# Nanobody design against a DUF2185 domain-containing protein from Bacteroidota

Target sequence: MNKKNFQEPLDTAVITTKYIVFGNSPILYVFHDEDGVWQFHGPEENINEDDAAIIRLDEMIKIDDSILSVSDLPVGWQAMRKDIYSDWRIVSPY

Starting nanobody, numbered sequentially along the chain: QVQLQESGGGLVQPGGSLRLSCAASGTISSMLNAGWYRQAPGKERELVASIRFLSRTRYAESVEGRFTISRDNVKNTLYLQMNSLKPEDTAMYYCRDLPGDSWGQGTQVTVSS

Computed backbone of the complex, before any changes:
């Protein structure tokens, strides 16, 4: 069984939130946007631009390496889970 | 549970304009990854416009330069400004809010002389 990896270089910029980077919020949503950008979000609602954090992909993986299991999401797709102990549910843009 | 309600559709002449609205109710949504889709009879639903976190917008080639997506986070409302409408824009228009994976009921846009 092969381990999944991101196709992007490890120094690729990804978008997340200060709640995840500084606040110990769990990663519950992963988006691979149509412009190729990766986003990682927790359970927080009403996120605004002031909550954004832009970090390296390798730093994101260090926070929670379970995101590797969804590293093959095609552009436009997302994954979500109920909590960090749950399997990812894959969501199509279609 | 998020409920989405589209409005603003109608009958319009070619070259006309419409502004669609999508109001979210129930659980407050951040509209992190929201979009407008459309479906004409007998065709697949297609992405028309999306808005992503940090106001990153994307448009279908067929509407680029004519449609503008926007959102009002205070009102929890997504908009689609449609200008220079063409008969091929005739469709049922739906909003979608991810990560909630919710669809609205749709609003009909008909462009006809």
């Amino acid at each position: 069984m092969n381990k999944k990896n991101f196709q992007e270089p490890l120094d690729t910029a990804v978008i997340t939130t200060k709640y995840i980077v500084f606040g110990n919020s769990p990663i519950l949503y992963v988006f691979h946007d149509e412009d190729g950008v990766w986003q990682f979000h927790g359970p927080e609602e009403n996120i605004n631009e002031d909550d954004a954090a832009i970090i390296r992909l390798d730093e994101m993986i260090k926070i929670d390496d379970s995101i590797l299991s969804v590293s093959d999401l095609p552009v436009g797709w997302q994954a979500m889970r109920k909590d960090i102990y749950s399997d990812w549910r894959i969501v199509s843009p279609y | 549970q998020v409920q989405l309600q589209e409005s603003g559709g109608g009958l319009v002449q070619p070259g006309g304009s419409l502004r669609l609205s999508c109001a979210a109710s129930g659980t407050i949504s951040s509209m992190l990854n929201a979009g407008w889709y459309r479906q004409a009879p007998g065709k697949e639903r297609e992405l028309v416009a999306s808005i992503r976190f940090l106001s990153r917008t994307r448009y279908a080639e067929s509407v680029e330069g004519r449609f503008t997506i926007s959102r009002d986070n205070v009102k929890n409302t997504l908009y689609l400004q449609m200008n220079s409408l063409k008969p091929e824009d005739t469709a049922m228009y739906y909003c979608r809010d991810l990560p909630g994976d919710s669809w609205g009921q749709g609003t009909q846009v008909t462009v006809s002389s």

All structures and binding effects here are computed predictions; none have been measured.

## 1. Positions 52 and 56

Problem: Quick sanity check on p.Arg52Thr/p.Arg56Gly: predicted gain, loss, or wash?

Solution: A large loss, with no reliable placement on the target. In the starting design, these CDR2 arginines form salt bridges across the target's acidic Asp33, Glu34 and Asp35. Removing both charges probably costs an anchor, though their separate shares are unknown.

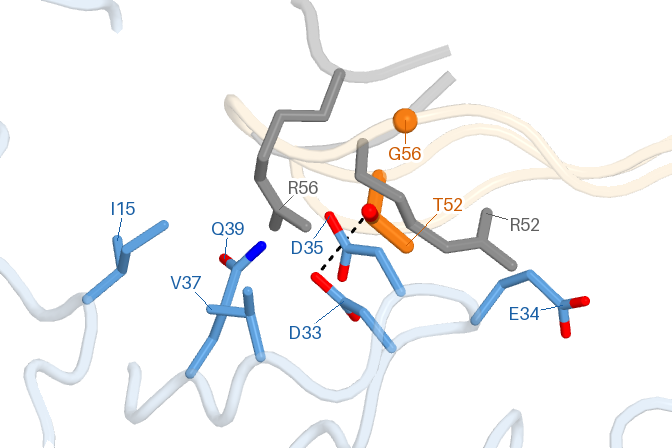
The p.Arg52Thr/p.Arg56Gly changes near target Asp33, Glu34 and Asp35, with old side chains gray, new ones orange and target residues blue. Each close-up shows one of several predicted models, with close polar atoms joined by dashes; the description keeps to bonds found in a majority of the models.

## 2. Positions 53 and 54

Problem: If I introduce p.Phe53Gly/p.Leu54Pro, does predicted binding go down?

Solution: Yes, sharply, and the binding mode becomes uncertain. The original CDR2 pair covers a patch around target Ile15 and Ala52. Glycine has no side chain to bury and proline restricts the backbone, so either could be responsible.

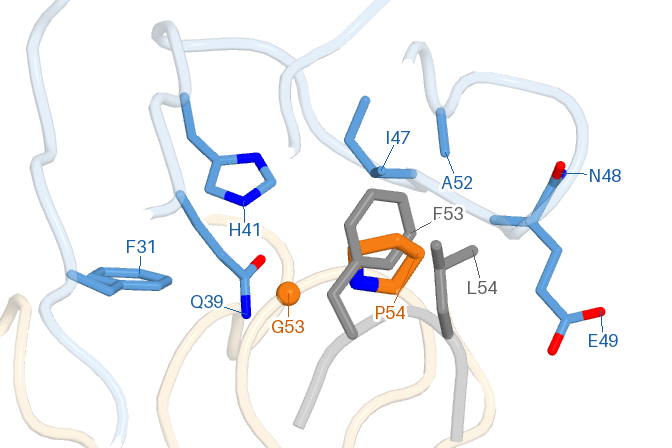
The p.Phe53Gly/p.Leu54Pro changes beside target His41, Ile47 and Ala52.

## 3. Position 99

Problem: Would p.Pro99Trp be a stronger or a weaker candidate in the model?

Solution: Stronger, it seems. In CDR3, tryptophan keeps proline's contacts with target Tyr29 and Phe31 and also reaches His41, plausibly because its broad ring suits this aromatic surface. Binder Ser50 gains a hydrogen bond to target Glu34, although binder Ser55 loses one to target Glu49. This mutant becomes the incumbent, the base for further changes.

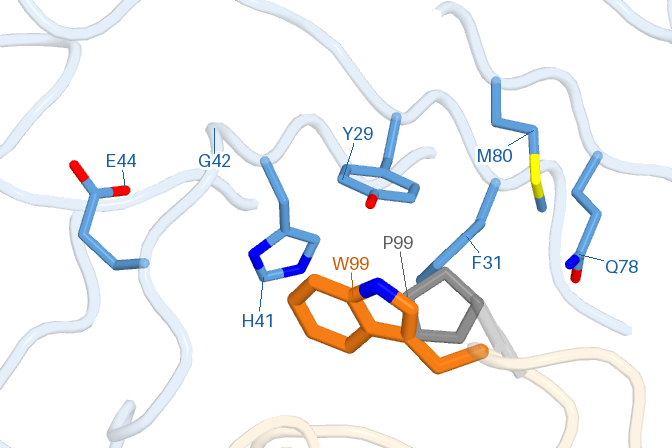
The p.Pro99Trp change with target Tyr29, Phe31 and His41.

## 4. Position 52

Problem: Is p.Arg52Lys a predicted gain, loss, or wash?

Solution: A loss. Lysine preserves the salt bridges to target Asp33 and Glu34, but binder Ser50 loses its bond to that glutamate. Charge alone appears insufficient; arginine's flat, multi-donor tip may organize this site better.

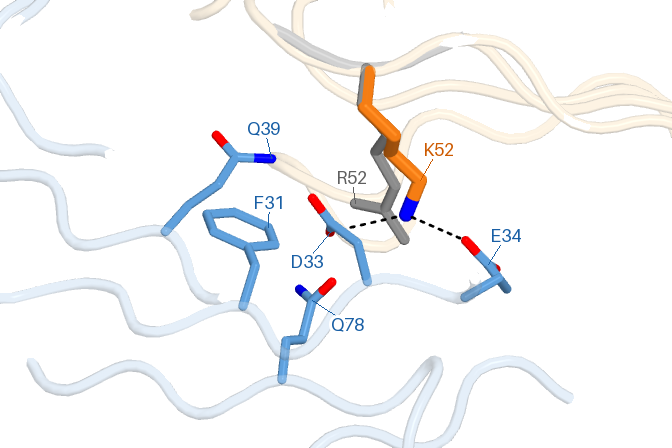
The p.Arg52Lys change near target Asp33 and Glu34.

## 5. Position 33

Problem: Does p.Asn33Phe lower predicted binding?

Solution: Yes, it drops steeply. The CDR1 asparagine rests against target Phe31 and hydrogen-bonds to Gln39. With phenylalanine, the nanobody shifts and the ring lands on target Ile15, Glu49 and Ala52, suggesting it cannot fit the original polar site.

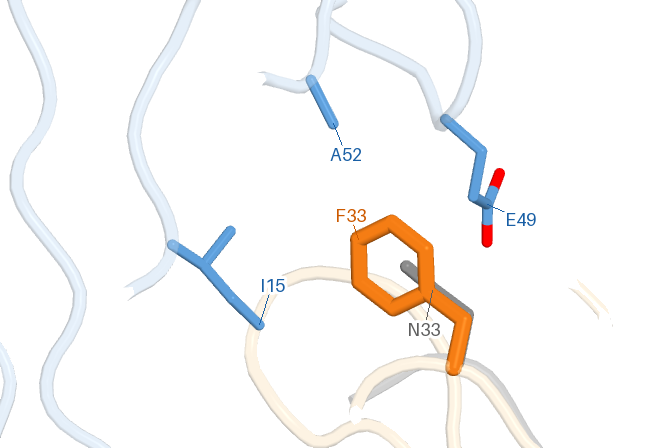
The p.Asn33Phe change by target Ile15, Glu49 and Ala52, with the old binder overlaid on the new pose.

## 6. Positions 31 and 52

Problem: Is p.Met31Phe/p.Arg52Gly expected to bind more strongly or more weakly?

Solution: Much more weakly. CDR1 position 31 makes no lasting contact with either side chain, while Gly52 gives up the salt bridges to target Asp33 and Glu34. That is the likelier cause, though the pairing leaves it unproven.

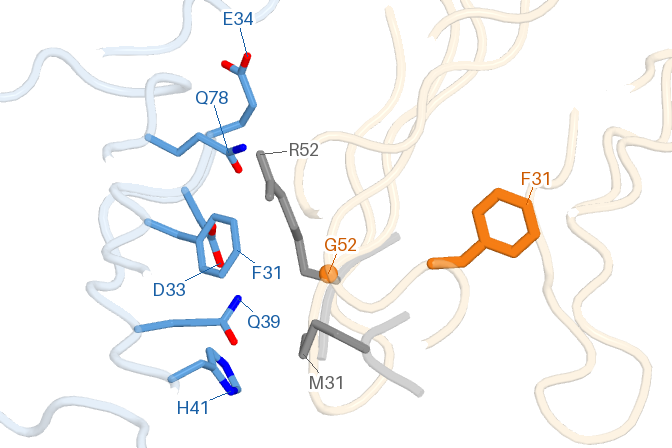
The p.Met31Phe/p.Arg52Gly changes with target Phe31, Asp33 and Glu34.

## 7. Positions 30 and 101

Problem: Quick check on p.Ser30Pro/p.Asp101Tyr: computed gain, loss, or wash?

Solution: A large loss, leaving no dependable pose. In the incumbent, CDR1 Ser30 has no stable contact and CDR3 Asp101 lies against target Val91. Proline could distort its loop, or tyrosine could crowd the interface.

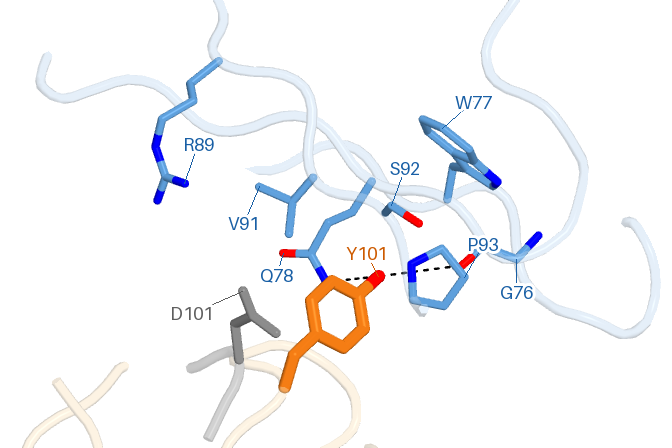
The p.Asp101Tyr change near target Arg89, Val91 and Pro93.

## 8. Position 52

Problem: If I introduce p.Arg52Ala, does modelled binding go down?

Solution: Yes, it drops. Alanine only grazes target Asp33 and Gln39 and cannot form salt bridges. Binder Asn33 picks up a hydrogen bond to target Asp33, apparently too little to replace arginine.

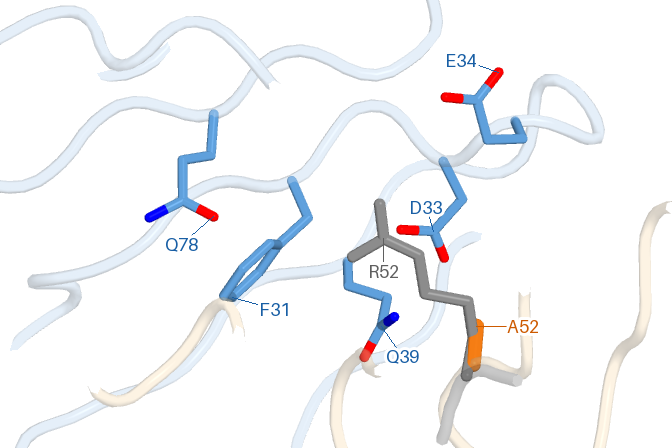
The p.Arg52Ala change beside target Asp33, Glu34 and Gln39.

## 9. Position 30

Problem: Would p.Ser30Asn be a stronger or a weaker candidate in the model?

Solution: Neither; it seems equivalent. Asparagine adds a hydrogen bond to the backbone of target Ile47, while binder Asn33 loses contact with target Phe31. The effects may cancel, and the incumbent stays.

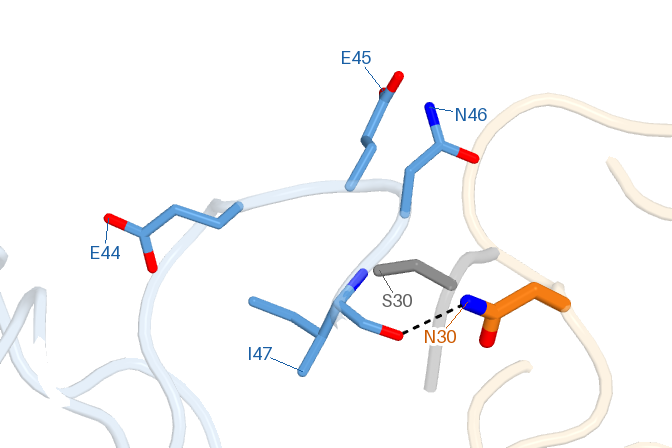
The p.Ser30Asn change near target Asn46 and Ile47.

## 10. Positions 32 and 55

Problem: Is p.Leu32Asn/p.Ser55Tyr a predicted gain, loss, or wash?

Solution: A gain. In CDR1, a leucine without steady contacts gives way to an asparagine bonded to the backbone of target Ile47. In CDR2, tyrosine lies against target Glu49, which serine only brushed, and binder Phe53 and Leu54 join it there. Either change could explain the gain; both enter the incumbent.

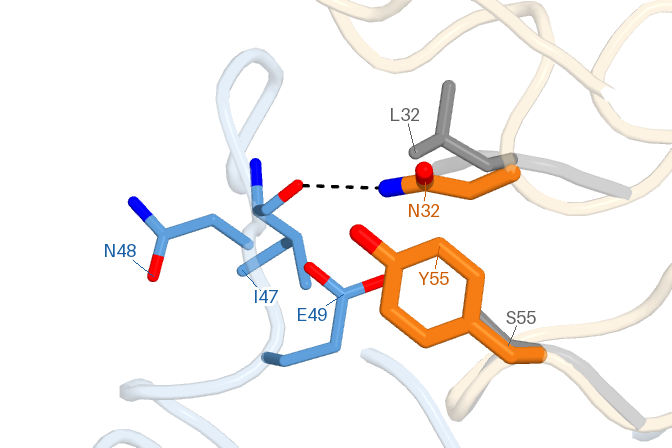
The p.Leu32Asn/p.Ser55Tyr changes with target Ile47, Asn48 and Glu49.

## 11. Position 99

Problem: Does p.Trp99Arg lower predicted binding?

Solution: No, it holds steady. Arginine still contacts target Tyr29 and Phe31, trading His41 for Glu45 and hydrogen bonds to the backbone of Gly42, Pro43 and Glu44. Reach may matter more than aromaticity here. The incumbent keeps tryptophan.

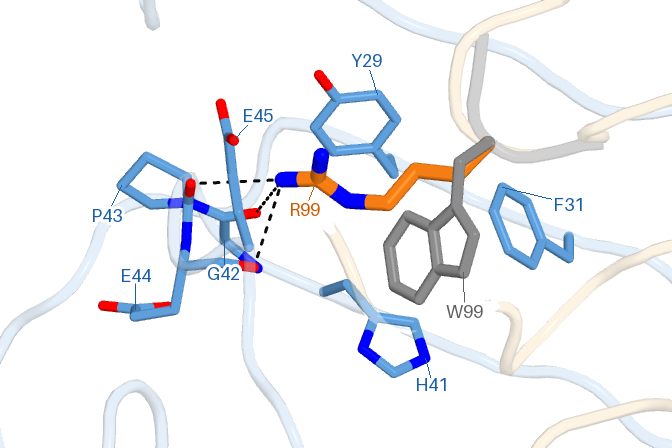
The p.Trp99Arg change with target Tyr29, Phe31 and Gly42 through Glu45.

## 12. Position 53

Problem: Is p.Phe53Lys expected to bind more strongly or more weakly?

Solution: Far more weakly, with no trustworthy docking. Phenylalanine nestles among target Ile15, His41, Ile47, Asn48, Glu49 and Ala52. A slender, charged lysine probably fills this partly hydrophobic site poorly, despite the nearby glutamate.

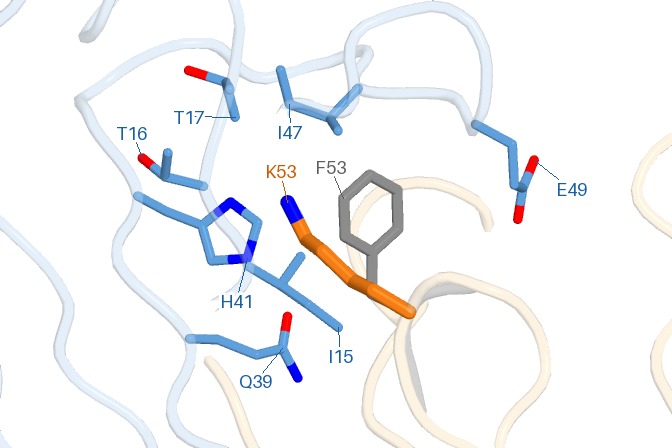
The p.Phe53Lys mutant overlaid on the earlier pose, near target Ile15, His41 and Ile47.

## 13. Position 50

Problem: Quick check on p.Ser50Asp: predicted gain, loss, or wash?

Solution: A loss. This CDR2 serine hydrogen-bonds to target Glu34, which would likely repel an aspartate. The nanobody moves, leaving Asp50 skimming target Pro93, and binder Asn32 and Asn33 lose their original hydrogen bonds.

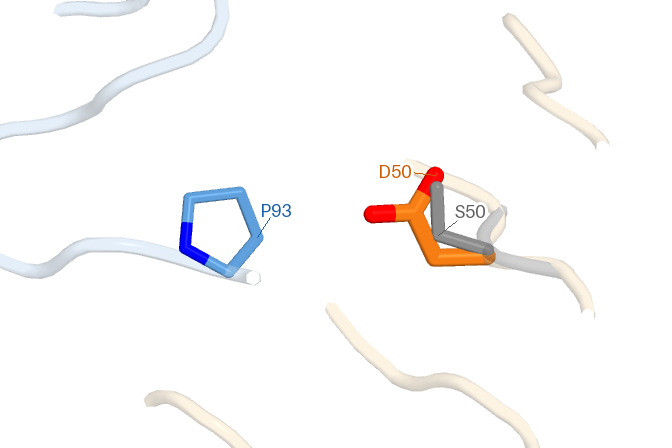
The p.Ser50Asp change near target Pro93, with the old binder overlaid on the new pose.

## 14. Position 55

Problem: If I introduce p.Tyr55Leu, does computed binding go down?

Solution: Yes, greatly. Leucine leaves target Glu49 for Asp33 and Val37. New salt bridges appear, but binder Asn33 and Ser50 lose their hydrogen bonds. This nonpolar side chain may pull the loop out of position.

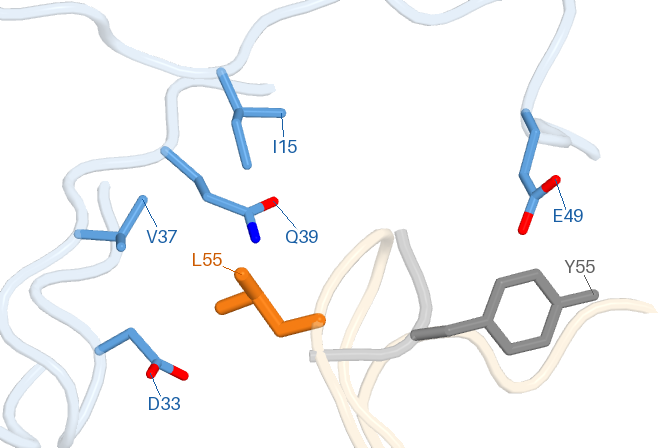
The p.Tyr55Leu change with target Asp33, Val37 and Glu49.

## 15. Position 54

Problem: Would p.Leu54Asn be a stronger or a weaker candidate in the model?

Solution: Much weaker, it seems, and no convincing pose emerges. Leucine touches target Ile15, Glu49 and Ala52. Asparagine is similar in size but polar, so burying it against that patch is probably costly.

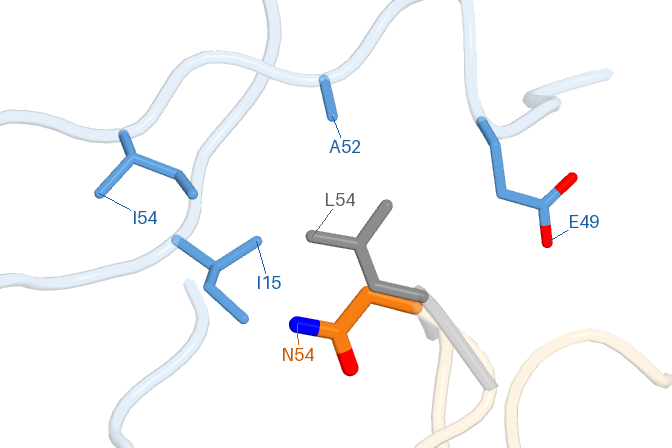
The p.Leu54Asn mutant overlaid on the earlier pose, beside target Ile15, Glu49 and Ala52.

## 16. Position 33

Problem: Is p.Asn33Val a predicted gain, loss, or wash?

Solution: A large loss. Valine still meets target Phe31 but cannot hydrogen-bond to Gln39, and binder Leu47 and Ser50 both let go of target Glu34. With small and large hydrophobes both faring badly, the amide appears important.

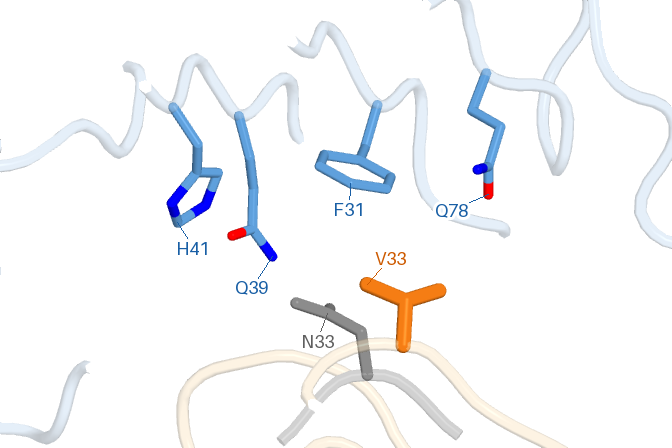
The p.Asn33Val change with target Phe31 and Gln39.

## 17. Positions 29 and 54

Problem: Does p.Ser29Gly/p.Leu54Phe lower predicted binding?

Solution: Yes, steeply. CDR1 position 29 makes only glancing contacts either way. Phe54 spreads onto target His41, Ile47 and Asn48, while binder Phe53 loses target Ile15 and Asn48. The rings may compete for one site, though glycine could also loosen CDR1.

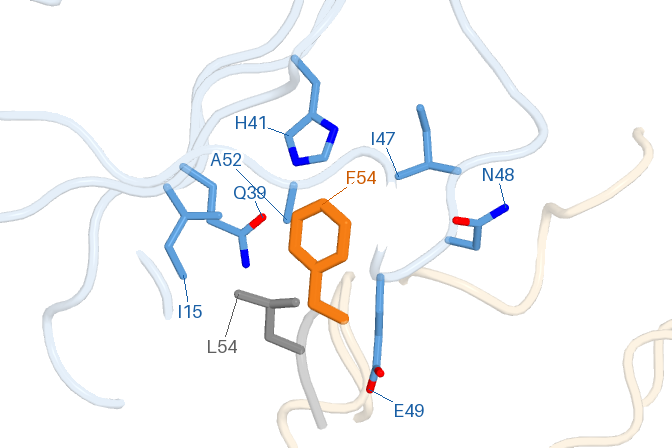
The p.Leu54Phe change among target Ile15, His41, Ile47 and Asn48.

## 18. Position 98

Problem: Is p.Leu98Phe expected to bind more strongly or more weakly?

Solution: More strongly, it seems. This CDR3 residue keeps its backbone hydrogen bond to target Gln78, and binder framework Tyr37 now also presses against target Pro93. The ring gains no direct contact, so its effect may be indirect. The change joins the incumbent.

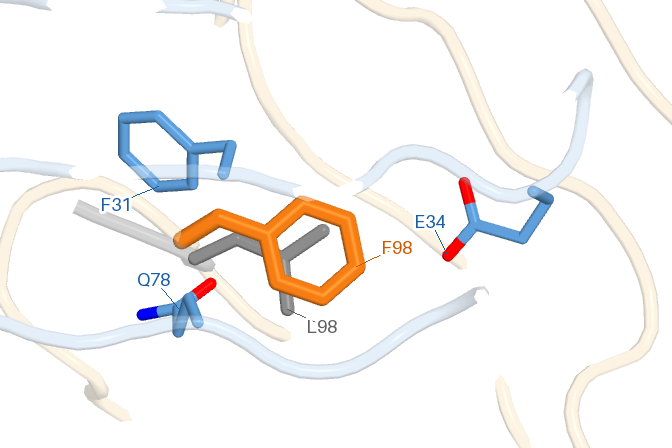
The p.Leu98Phe change near target Phe31, Glu34 and Gln78.

## 19. Position 98

Problem: Quick check on p.Phe98Ile: predicted gain, loss, or wash?

Solution: A large loss. The backbone bond to target Gln78 survives, but binder Tyr37 loses both its packing and its hydrogen bond with target Pro93. Isoleucine, branched close to the backbone, may shape the loop less favorably than leucine or phenylalanine.

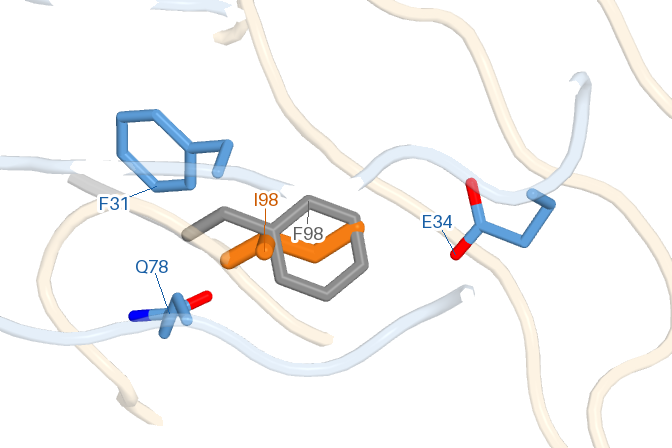
The p.Phe98Ile change near target Phe31, Glu34 and Gln78.

## The resulting design

The best design carries p.Leu32Asn/p.Ser55Tyr/p.Leu98Phe/p.Pro99Trp. It is predicted to bind far better than the starting nanobody, with a confidently modelled interface.

Final sequence: QVQLQESGGGLVQPGGSLRLSCAASGTISSMNNAGWYRQAPGKERELVASIRFLYRTRYAESVEGRFTISRDNVKNTLYLQMNSLKPEDTAMYYCRDFWGDSWGQGTQVTVSS

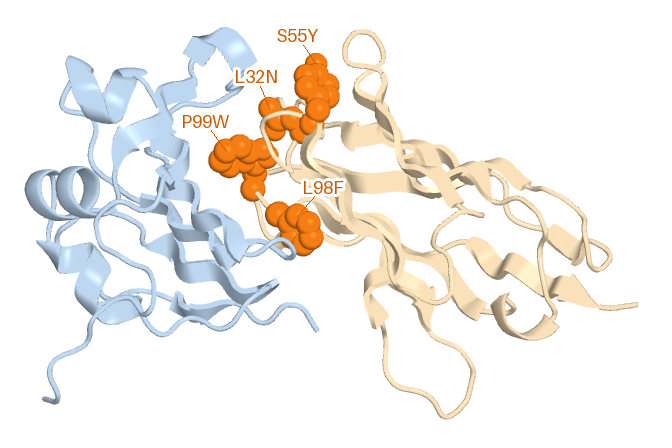
The whole final complex, with the target pale blue, the binder pale orange and changed side chains as orange spheres.

## What this target wants

The predictions favor a CDR2 that pairs charge with hydrophobic fit. Binder Arg52 and Arg56 meet the target's acidic Asp33 to Asp35 stretch, with Ser50 hydrogen-bonding to target Glu34. Binder Phe53 and Leu54 cover the patch around target Ile15 and Ala52, and Tyr55 rests on target Glu49.

In CDR1, they favor asparagine at 33 for target Gln39, while Asn32 reaches the backbone of target Ile47, a benefit never tested alone. In CDR3, they favor phenylalanine at 98 and a long side chain, tryptophan or arginine, at 99 over target Phe31. Binder Tyr37 and Arg96 hold the backbone around target Pro93.

They disfavor replacing binder Arg52, even with lysine, and placing an acid at 50, hydrophobes at 33, lysine at 53, asparagine at 54, leucine at 55 or isoleucine at 98. New contacts seem to offer little when they displace the hydrogen bonds already positioning the nanobody.